# Designing a minibinder against a helical DUF4164 protein

Target: MERINGAMERLEQAIARLESAAESGEPSDELRAELAQARRDYAELSKVTGEIGEKLNNAIGRLKFVLDS
Starting design: MSKEEKIKEFKEVIEEMEGLLEILDFLIESLAKDKKRVEKIYQKYPDYIEKYGTFGKLEKLYNRLKNTRKILIEKKEEAEEALAEAEEE

A model of the two together, with the target as the first chain:
């Protein structure tokens, strides 16, 4: 949970900075750095989402085993 | 498995699924807001889509989470029905 919350906060901050840069019309080195960070945050969230899917599949397997017992 | 063991397992699976659902609902809500913000930027400045491409993947992540939530709800309901039947004696 804390890892997910931290990654989400960083992504939201990067989006907010992209919005500011878009309004100013300035593609700066700071915007590029923020977008690079956003790509890393997205990759982390995608990995965590896969882990949630694996945990769900394991829980489904436990459910099936109990039903078949 | 004894009846009592099955009831315990159903309850544990349901609890785990409820915990995962809470995480999924938080992520889905946060990403919906972020997706909307990114979409406004790309409508206003379409060149950013091709230049910075990163936030196009946000839609894909959002859809993965929604699909995972759908599957979770279906299986959690199945577990809840099984628990209710096991407790009805």
């Amino acid at each position: 949970m804390e890892r997910i919350n931290g990654a989400m906060e960083r992504l939201e901050q990067a989006i907010a900075r992209l919005e500011s840069a878009a309004e100013s019309g300035e593609p700066s080195d700071e915007l590029r750095a923020e977008l690079a960070q956003a790509r890393r945050d997205y990759a982390e969230l995608s990995k965590v989402t896969g882990e949630i899917g694996e945990k769900l599949n394991n829980a489904i397997g436990r459910l099936k085993f109990v039903l078949d017992s | 498995m004894s009846k009592e063991e099955k009831i315990k397992e159903f309850k544990e699976v349901i609890e785990e699924m409820e915990g995962l659902l809470e995480i999924l609902d938080f992520l889905i809500e946060s990403l919906a807001k972020d997706k909307k913000r990114v979409e406004k930027i790309y409508q206003k400045y379409p060149d950013y889509i091709e230049k910075y491409g990163t936030f196009g993947k946000l839609e894909k992540l959002y859809n993965r989470l929604k699909n995972t939530r759908k599957i979770l709800i279906e299986k959690k309901e199945e577990a809840e029905e099984a628990l209710a039947e096991a407790e009805e004696e």

The target is a DUF4164 domain-containing protein from Rhodospirillales, and the sequence shown may be only one domain of it. The binder is an 89-residue minibinder. Every structure and every outcome below was computed; nothing was measured at the bench.

The site is almost entirely helical. Its greasy surface includes target residues Ile4, Met8, Ile15, Leu31, Leu45, Ile52, Leu56, Ile60, Leu63 and Val66, with charges such as Glu12, Glu19, Arg32 and Arg62 set among them. In the starting design, the front of binder helix 1 ran near the target's C-terminal end, where Glu9, Glu12 and Glu16 formed salt bridges with target Arg62. Further along, binder Leu27, Arg37 and Ile41 met the target's first helix. A loop led into binder helix 2, whose Leu61 and Leu72 lay against the target's middle stretch.

## 1. Lys6Glu, Glu9Pro and Lys44Arg

The first round made three substitutions in binder helix 1: Lys6Glu, Glu9Pro and Lys44Arg. The trio was a far poorer predicted binder, so the starting design remained the best so far. Lys6 had lain against target Val66 and Ser69, its side chain hydrogen-bonding to the backbone of Ser69. Glu9 had paired with Arg62, while Lys44 made only slight contact with Glu23. The model no longer placed the variant reliably, so its new contacts can't be read. Proline tends to disrupt helices, which may have contributed, but the three changes were not separated.

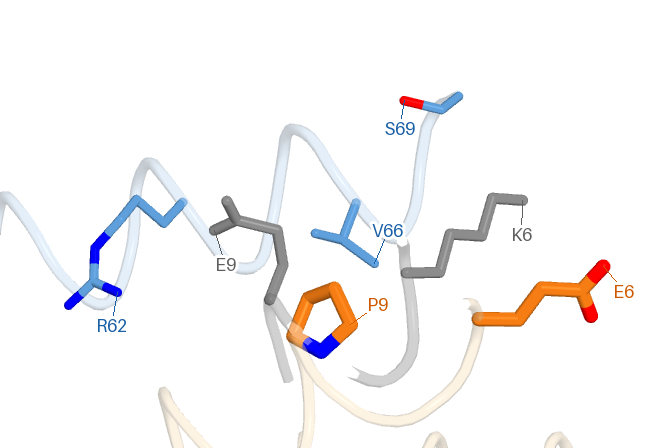
Close-up of binder substitutions Glu9Pro and Lys6Glu with target residues Arg62, Val66 and Ser69; the old side chains are gray, the new ones orange and the target's residues blue. Throughout, dashed lines are the polar contacts of just the one model drawn; the description keeps to bonds found in a majority of the models.

## 2. Lys6Thr and Lys57Ile

This round paired Lys6Thr, near the start of helix 1, with Lys57Ile, in helix 2. Together they were expected to reduce affinity severely, and the starting design stayed in front. Lys6 had reached target Val66 and Ser69; Lys57 lay on Tyr42 and hydrogen-bonded to it through its own backbone. With no dependable placement of the variant, the fate of these contacts is unknown. Threonine is shorter than lysine and uncharged, so it may not have replaced the contact at Ser69.

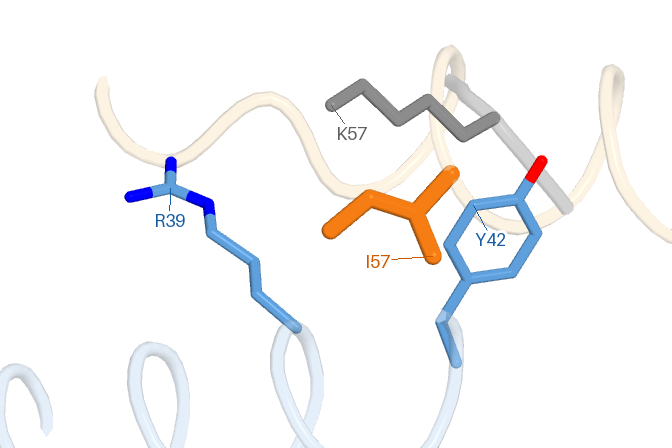
Close-up of binder substitution Lys57Ile with target residues Arg39 and Tyr42.

## 3. Leu20Ala, Ile41Val and Leu72Ile

Next came Leu20Ala and Ile41Val in helix 1, with Leu72Ile in helix 2. The combination underperformed badly in silico, and the best design so far did not change. Leu20 had covered target Lys55 and Leu56, Leu72 also met Leu56, and Ile41 sat against Leu18 and Glu19. The variant's pose was too uncertain to show what replaced them. Alanine and valine are smaller than the residues they replaced, so lost greasy contact is a reasonable guess, though no single change can be blamed.

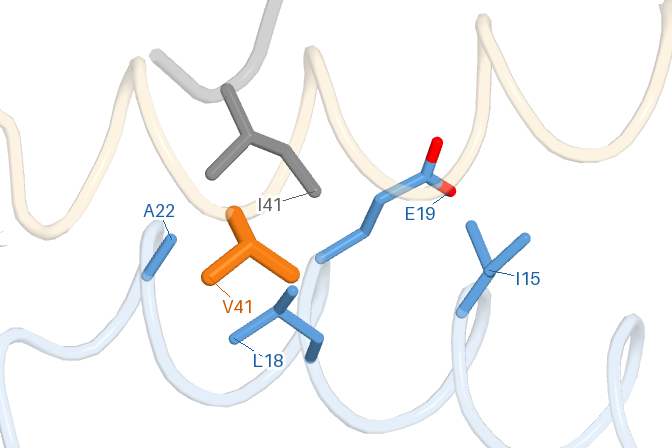
Close-up of binder substitution Ile41Val, laid onto the earlier design's pose, with target residues Ile15, Leu18, Glu19 and Ala22.

## 4. Phe55Tyr, Leu72Phe and Glu78Lys

All three substitutions here fell in helix 2: Phe55Tyr, Leu72Phe and Glu78Lys. They were predicted to destabilize the complex strongly, and the starting design was kept. Phe55 had no lasting contact with the target. Leu72 rested on target Leu56, and Glu78 lay along Leu63 and Leu67. The variant's interface could not be modelled with confidence. Phenylalanine is bulkier than leucine and may have fitted poorly at position 72, but the charge reversal at 78 is an equally open suspect.

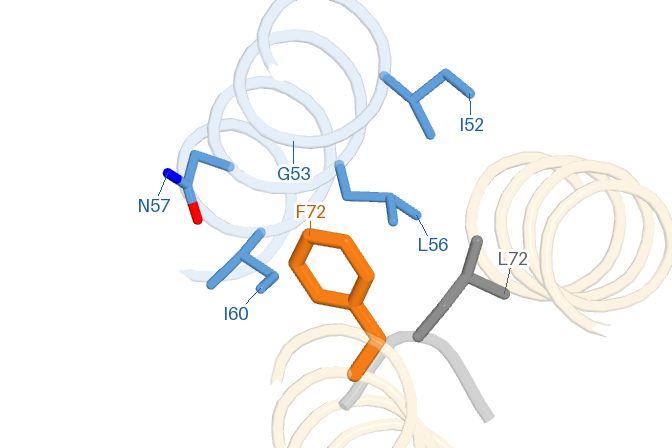
Close-up of binder substitution Leu72Phe with target residues Ile52, Gly53, Leu56, Asn57 and Ile60.

## 5. Asp34Asn and Phe55Tyr

This round combined Asp34Asn in helix 1 with Phe55Tyr in helix 2. The pair was predicted to be harmless, neither clearly better nor worse, and was not carried forward. Asp34 had lain against target Glu12 and Ile15, with its negative charge close to that of Glu12. Asn34 kept the contact with Ile15 but not the one with Glu12. Position 55 had no lasting target contact before or after. Removing one unfavorable charge pairing apparently mattered little here.

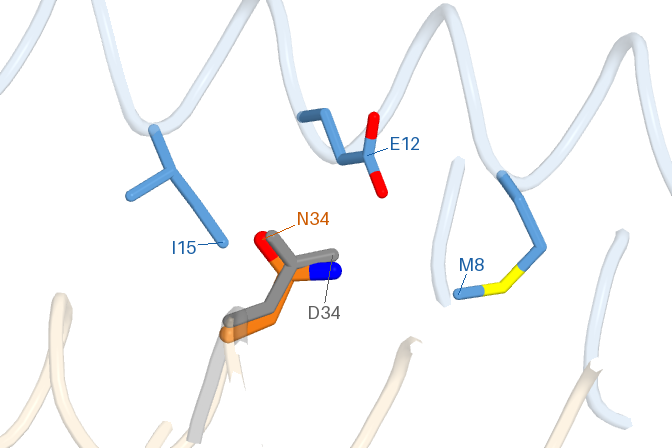
Close-up of binder substitution Asp34Asn with target residues Met8, Glu12 and Ile15.

## 6. Leu27Ala, Tyr45Lys and Leu61Arg

The substitutions were Leu27Ala in helix 1, Tyr45Lys in the loop and Leu61Arg in helix 2. As a set they were predicted to be very harmful, leaving the starting design in place. Leu27 had touched target Ile4 and Met8, and Leu61 had met Tyr42, Leu45 and Thr49. Tyr45 had sat on Ala22, its side chain hydrogen-bonding to that residue's backbone. No trustworthy pose emerged for the variant. The set removed greasy surface and added two positive charges, a likely but unseparated cause.

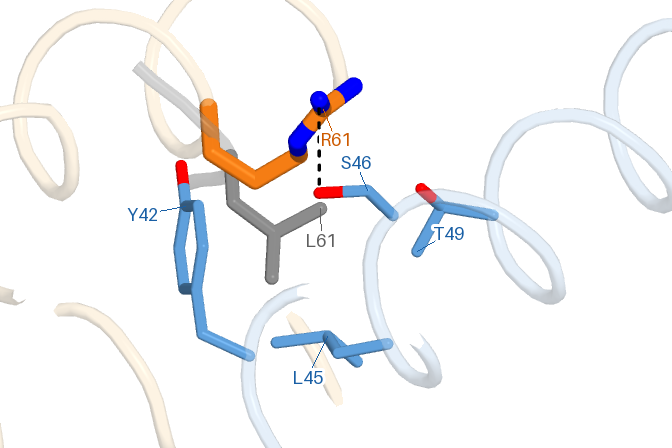
Close-up of binder substitution Leu61Arg with target residues Tyr42, Leu45, Ser46 and Thr49.

## 7. Leu20Gln and Phe55Leu

Here Leu20Gln in helix 1 was joined by Phe55Leu in helix 2. The double variant was a much poorer predicted binder, and nothing was carried forward. Leu20 had contacted target Lys55 and Leu56, whereas Phe55 had no steady partner on the target. The model gave no clear view of the new interface. Glutamine's polar end is a weaker match than leucine for a greasy neighbor such as Leu56, which may explain part of the loss.

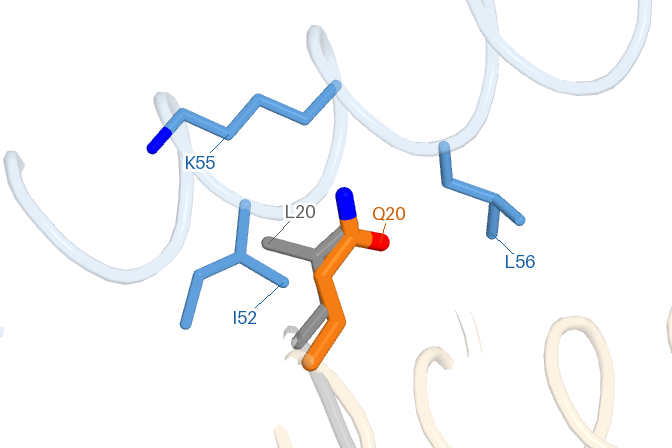
Close-up of binder substitution Leu20Gln with target residues Ile52, Lys55 and Leu56.

## 8. Leu20Phe, Phe55Leu and Lys57Leu

Three substitutions were made together: Leu20Phe in helix 1, and Phe55Leu and Lys57Leu in helix 2. They were expected to reduce affinity by a wide margin, so the starting design still stood. The old contacts at stake were those of Leu20 with target Lys55 and Leu56, and those of Lys57 with Tyr42. Once more the variant could not be placed securely. Phenylalanine stayed greasy but added bulk, so size may matter at position 20; the companion changes leave that unproven.

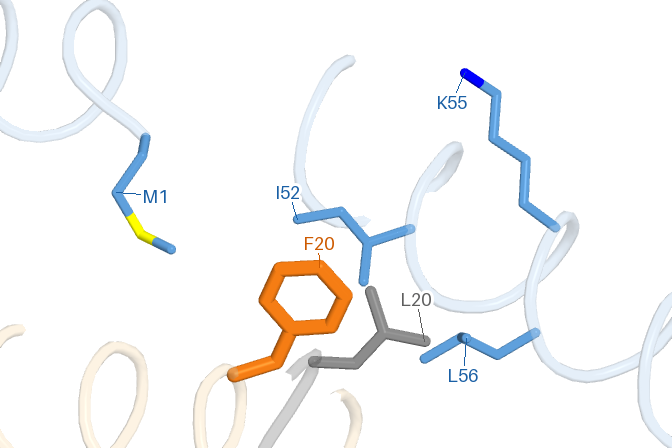
Close-up of binder substitution Leu20Phe with target residues Met1, Ile52, Lys55 and Leu56.

## 9. Lys57Gly, Thr68Asp and Lys75Tyr

This round placed Lys57Gly, Thr68Asp and Lys75Tyr along helix 2. The trio outperformed the starting design in silico, and all three were carried forward. Gly57 gave up the side-chain contact with target Tyr42 but kept the backbone hydrogen bond. Asp68 made only slight contact, with Gly53 and Leu56. Lys75 had lain on Ile60 alone, whereas Tyr75 covered Ile60, Leu63 and Lys64. That broader aromatic surface may have helped, although the salt bridge between binder Glu16 and target Arg62 was lost, and the gain belongs to the set.

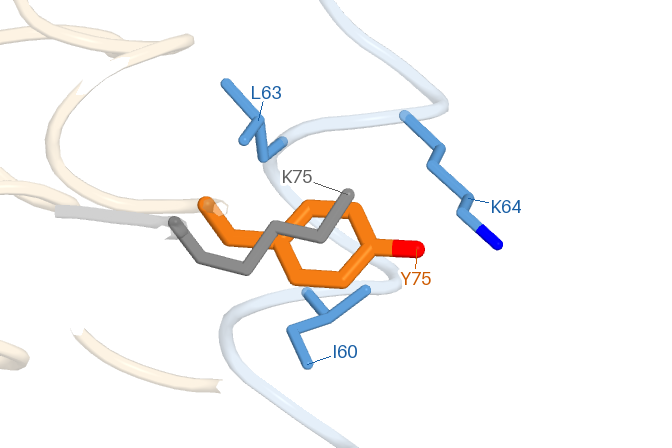
Close-up of binder substitution Lys75Tyr with target residues Ile60, Leu63 and Lys64.

## 10. Arg37Leu, Tyr52Gln and Leu72Phe

The new best design received Arg37Leu in helix 1, Tyr52Gln in the loop and Leu72Phe in helix 2. This combination was predicted to destabilize the complex greatly, and it was dropped. Arg37 had formed a salt bridge with target Glu19 and lain against Ile15. Tyr52 had hydrogen-bonded to Arg32, and Leu72 had met Leu56. The variant's own contacts could not be resolved. Leucine cannot form a salt bridge with Glu19, a plausible cost among three changes.

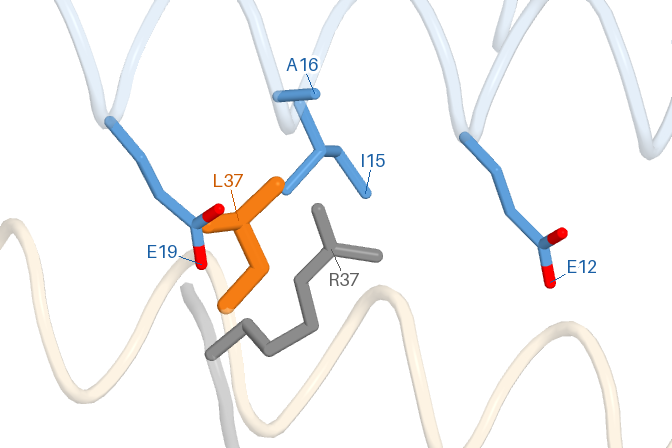
Close-up of binder substitution Arg37Leu, laid onto the earlier design's pose, with target residues Glu12, Ile15, Ala16 and Glu19.

## 11. Tyr45Leu and Gly53Asp

Two loop substitutions were made, Tyr45Leu and Gly53Asp. The pair was a better predicted binder and became the best design so far. Tyr45 had used its side chain to hydrogen-bond to the backbone of target Ala22. Leu45 gave that up and lay against Leu31 and Leu35 instead. Asp53, where glycine had made no steady contact, now grazed Arg39 and Tyr42. Nearby, binder Glu50 gained a salt bridge with target Arg32. Greasy contact at position 45 may have outweighed the lost hydrogen bond, but Gly53Asp was never tested apart.

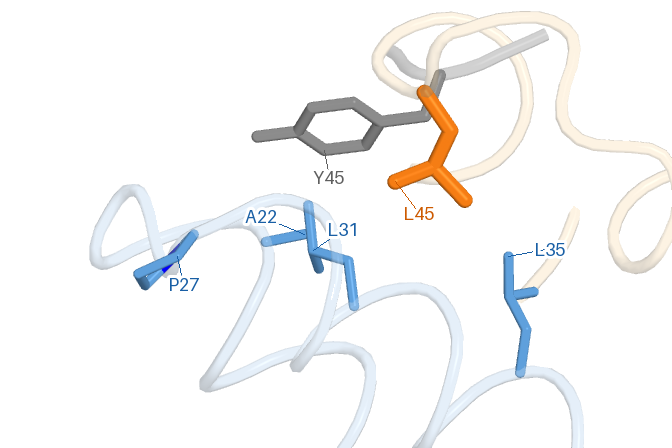
Close-up of binder substitution Tyr45Leu with target residues Ala22, Pro27, Leu31 and Leu35.

## 12. Ile41Asp, Leu61Met and Arg64His

This round brought Ile41Asp in helix 1 together with Leu61Met and Arg64His in helix 2. The set underperformed heavily in silico, and the previous design was retained. This time the new contacts were visible. Ile41 had touched target Leu18 and Glu19; Asp41 kept only Glu19, bringing two negative charges close together. Met61 actually met more target residues than Leu61 had. His64 lost Arg64's hydrogen bonds with Ser46 and Thr49. Charge repulsion at Glu19 is a likely contributor, not an isolated cause.

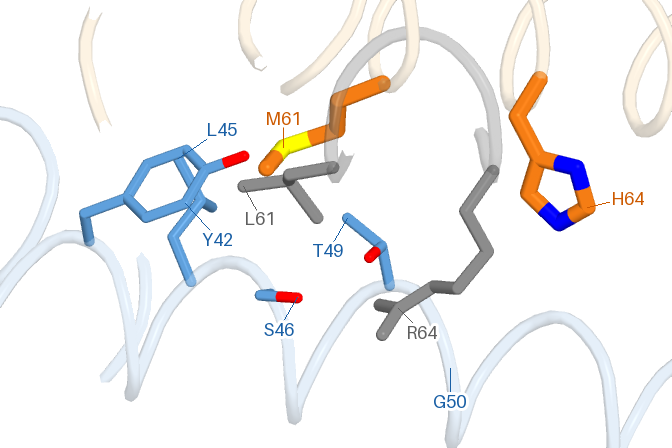
Close-up of binder substitutions Leu61Met and Arg64His with target residues Tyr42, Leu45, Ser46, Thr49 and Gly50.

## 13. Met17Pro and Leu24Glu

Both substitutions, Met17Pro and Leu24Glu, lay in helix 1. Together they were predicted to be severely harmful, and neither was kept. Met17 had sat on target Ala59 and Ile60, but Pro17 only brushed Ala59. Leu24 had contacted Ile52, while Glu24 made just a slight contact with Leu56. Contacts from binder Met1 and Lys6 to target Val66 also disappeared. A proline within a helix and a charge facing greasy residues are both unfavorable in general, and the pair does not show which mattered more.

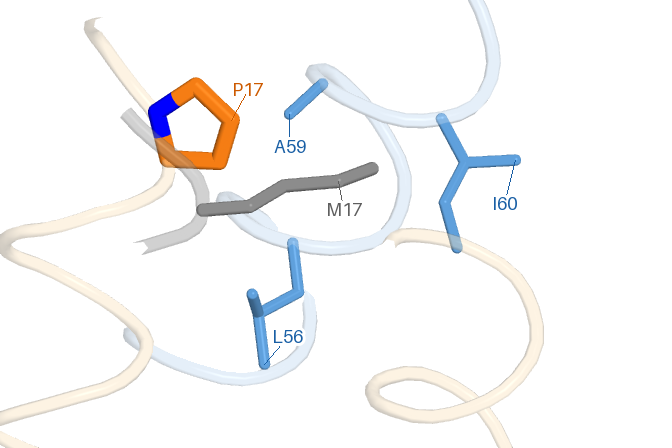
Close-up of binder substitution Met17Pro with target residues Leu56, Ala59 and Ile60.

## 14. Leu20Ile, Ile23Ala and Thr54Leu

The substitutions were Leu20Ile and Ile23Ala in helix 1, plus Thr54Leu in helix 2. The trio was expected to enhance affinity, and all three were carried forward. Ile20 kept target Lys55 but lost Ile52 and Leu56, and Ala23 kept Met1 but lost Ile52. Thr54 had hydrogen-bonded through its side chain to the backbone of Leu35; Leu54 instead lay against Ala38 and Tyr42. Better greasy contact at position 54 may have helped, but the listed contacts do not fully explain the gain.

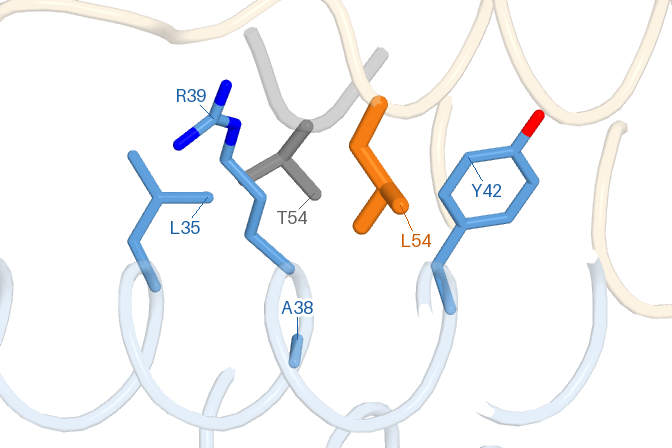
Close-up of binder substitution Thr54Leu with target residues Leu35, Ala38, Arg39 and Tyr42.

## 15. Val13Ile and Glu50Ala

Val13Ile in helix 1 was tried with Glu50Ala in the loop. The pair was predicted to be neutral, and the best design so far was left as it was. Ile13 held on to target Arg62 and added Leu63, as its slightly larger side chain might allow. Glu50 had made only a faint contact with Leu35, and Ala50 did the same. A few contacts elsewhere were lost, including that between binder Met17 and target Ile60, without a clear net effect.

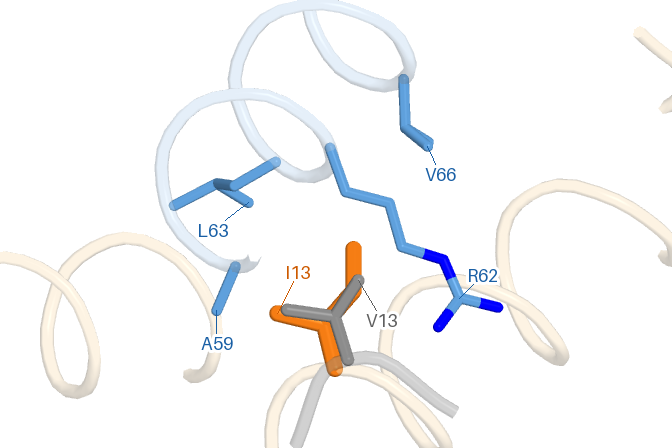
Close-up of binder substitution Val13Ile with target residues Ala59, Arg62, Leu63 and Val66.

## 16. Glu9Ala, Ser30Gly and Glu78Ile

This round joined Glu9Ala and Ser30Gly in helix 1 with Glu78Ile in helix 2. The result was predicted to be about level with the best design so far, and none of the three was adopted. Ala9 lost the salt bridge with target Arg62 but still touched Val66. Gly30 had a weaker hold on Met8, and Ile78 only skimmed Leu63 and Leu67. Binder Glu12 and Glu16 also paired with Arg62, which may be why losing Glu9's charge cost so little.

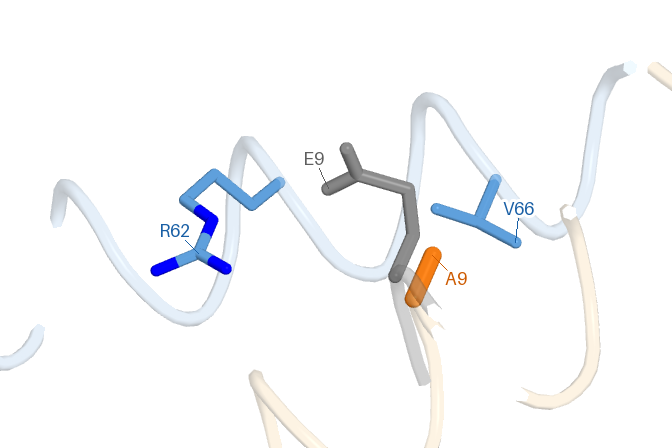
Close-up of binder substitution Glu9Ala with target residues Arg62 and Val66.

## 17. Glu12Asp, Glu22Gln and Leu61Phe

The substitutions were Glu12Asp and Glu22Gln in helix 1 and Leu61Phe in helix 2. The trio was a poorer predicted binder, so the design from round 14 was retained. Asp12 no longer formed Glu12's salt bridge with target Arg62; its shorter side chain may be the reason. Position 22 made only slight contact with Met1 throughout. Phe61 touched Ser46 and Thr49 as well as Tyr42 and Leu45, so a longer list of contacts did not bring a better prediction.

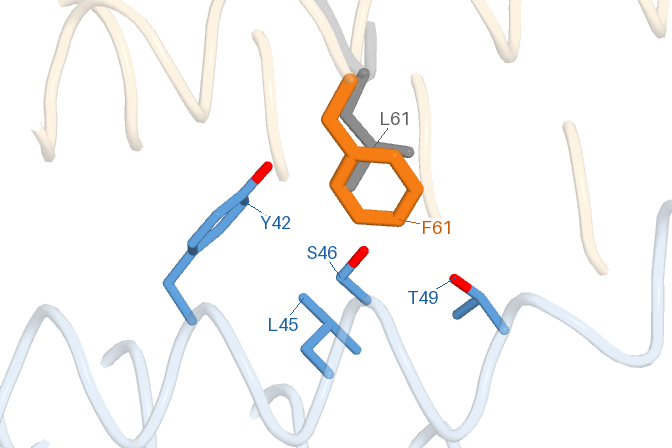
Close-up of binder substitution Leu61Phe with target residues Tyr42, Leu45, Ser46 and Thr49.

## The final design

The best design overall came from round 14. It carried Leu20Ile, Ile23Ala, Tyr45Leu, Gly53Asp, Thr54Leu, Lys57Gly, Thr68Asp and Lys75Tyr, and it was a far better predicted binder than the starting design.

Final design: MSKEEKIKEFKEVIEEMEGILEALDFLIESLAKDKKRVEKIYQKLPDYIEKYDLFGGLEKLYNRLKNDRKILIEYKEEAEEALAEAEEE

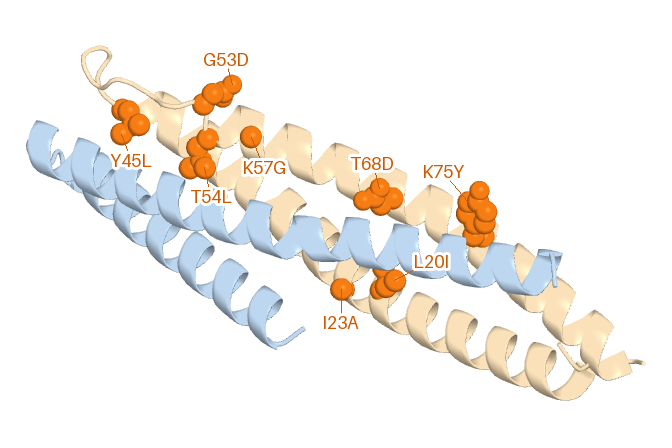
The whole final complex, with the target in pale blue, the binder in pale orange, and the side chains that differ from the start as orange spheres.

## What this target wants from a binder

The predictions favor a long, unbroken helix 1 with greasy side chains facing the target's greasy patches. Leu24 and Met17 serve target Ile52, Ala59 and Ile60, while Leu27 and Ile41 serve the target's first helix. Position 20 accepted isoleucine within a successful set, whereas alanine, glutamine and phenylalanine all appeared in sets that did much worse. Proline in this helix is best avoided: both rounds that included one fell far behind, though never with proline alone.

Charge should complement the target. Glutamates at binder positions 12 and 16 suit target Arg62, with Glu9 apparently dispensable, and Arg37 suits Glu19. Lysine at position 6 is the safer choice near Ser69, since glutamate and threonine both came in sets that did much worse. An acid at position 41, beside Glu19, looks risky, although Asp34 near Glu12 was tolerated.

In the loop and helix 2, the predictions favor leucine at positions 45 and 54, facing Leu31 and the Ala38–Tyr42 stretch, and tyrosine at 75 over Ile60, Leu63 and Lys64. Glycine at 57 can keep the backbone hydrogen bond to Tyr42. Leucine is the sensible default at 61 and 72, because every replacement tried there belonged to a set that did worse. Most of these lessons come from combined substitutions, so testing them singly would be the natural next step.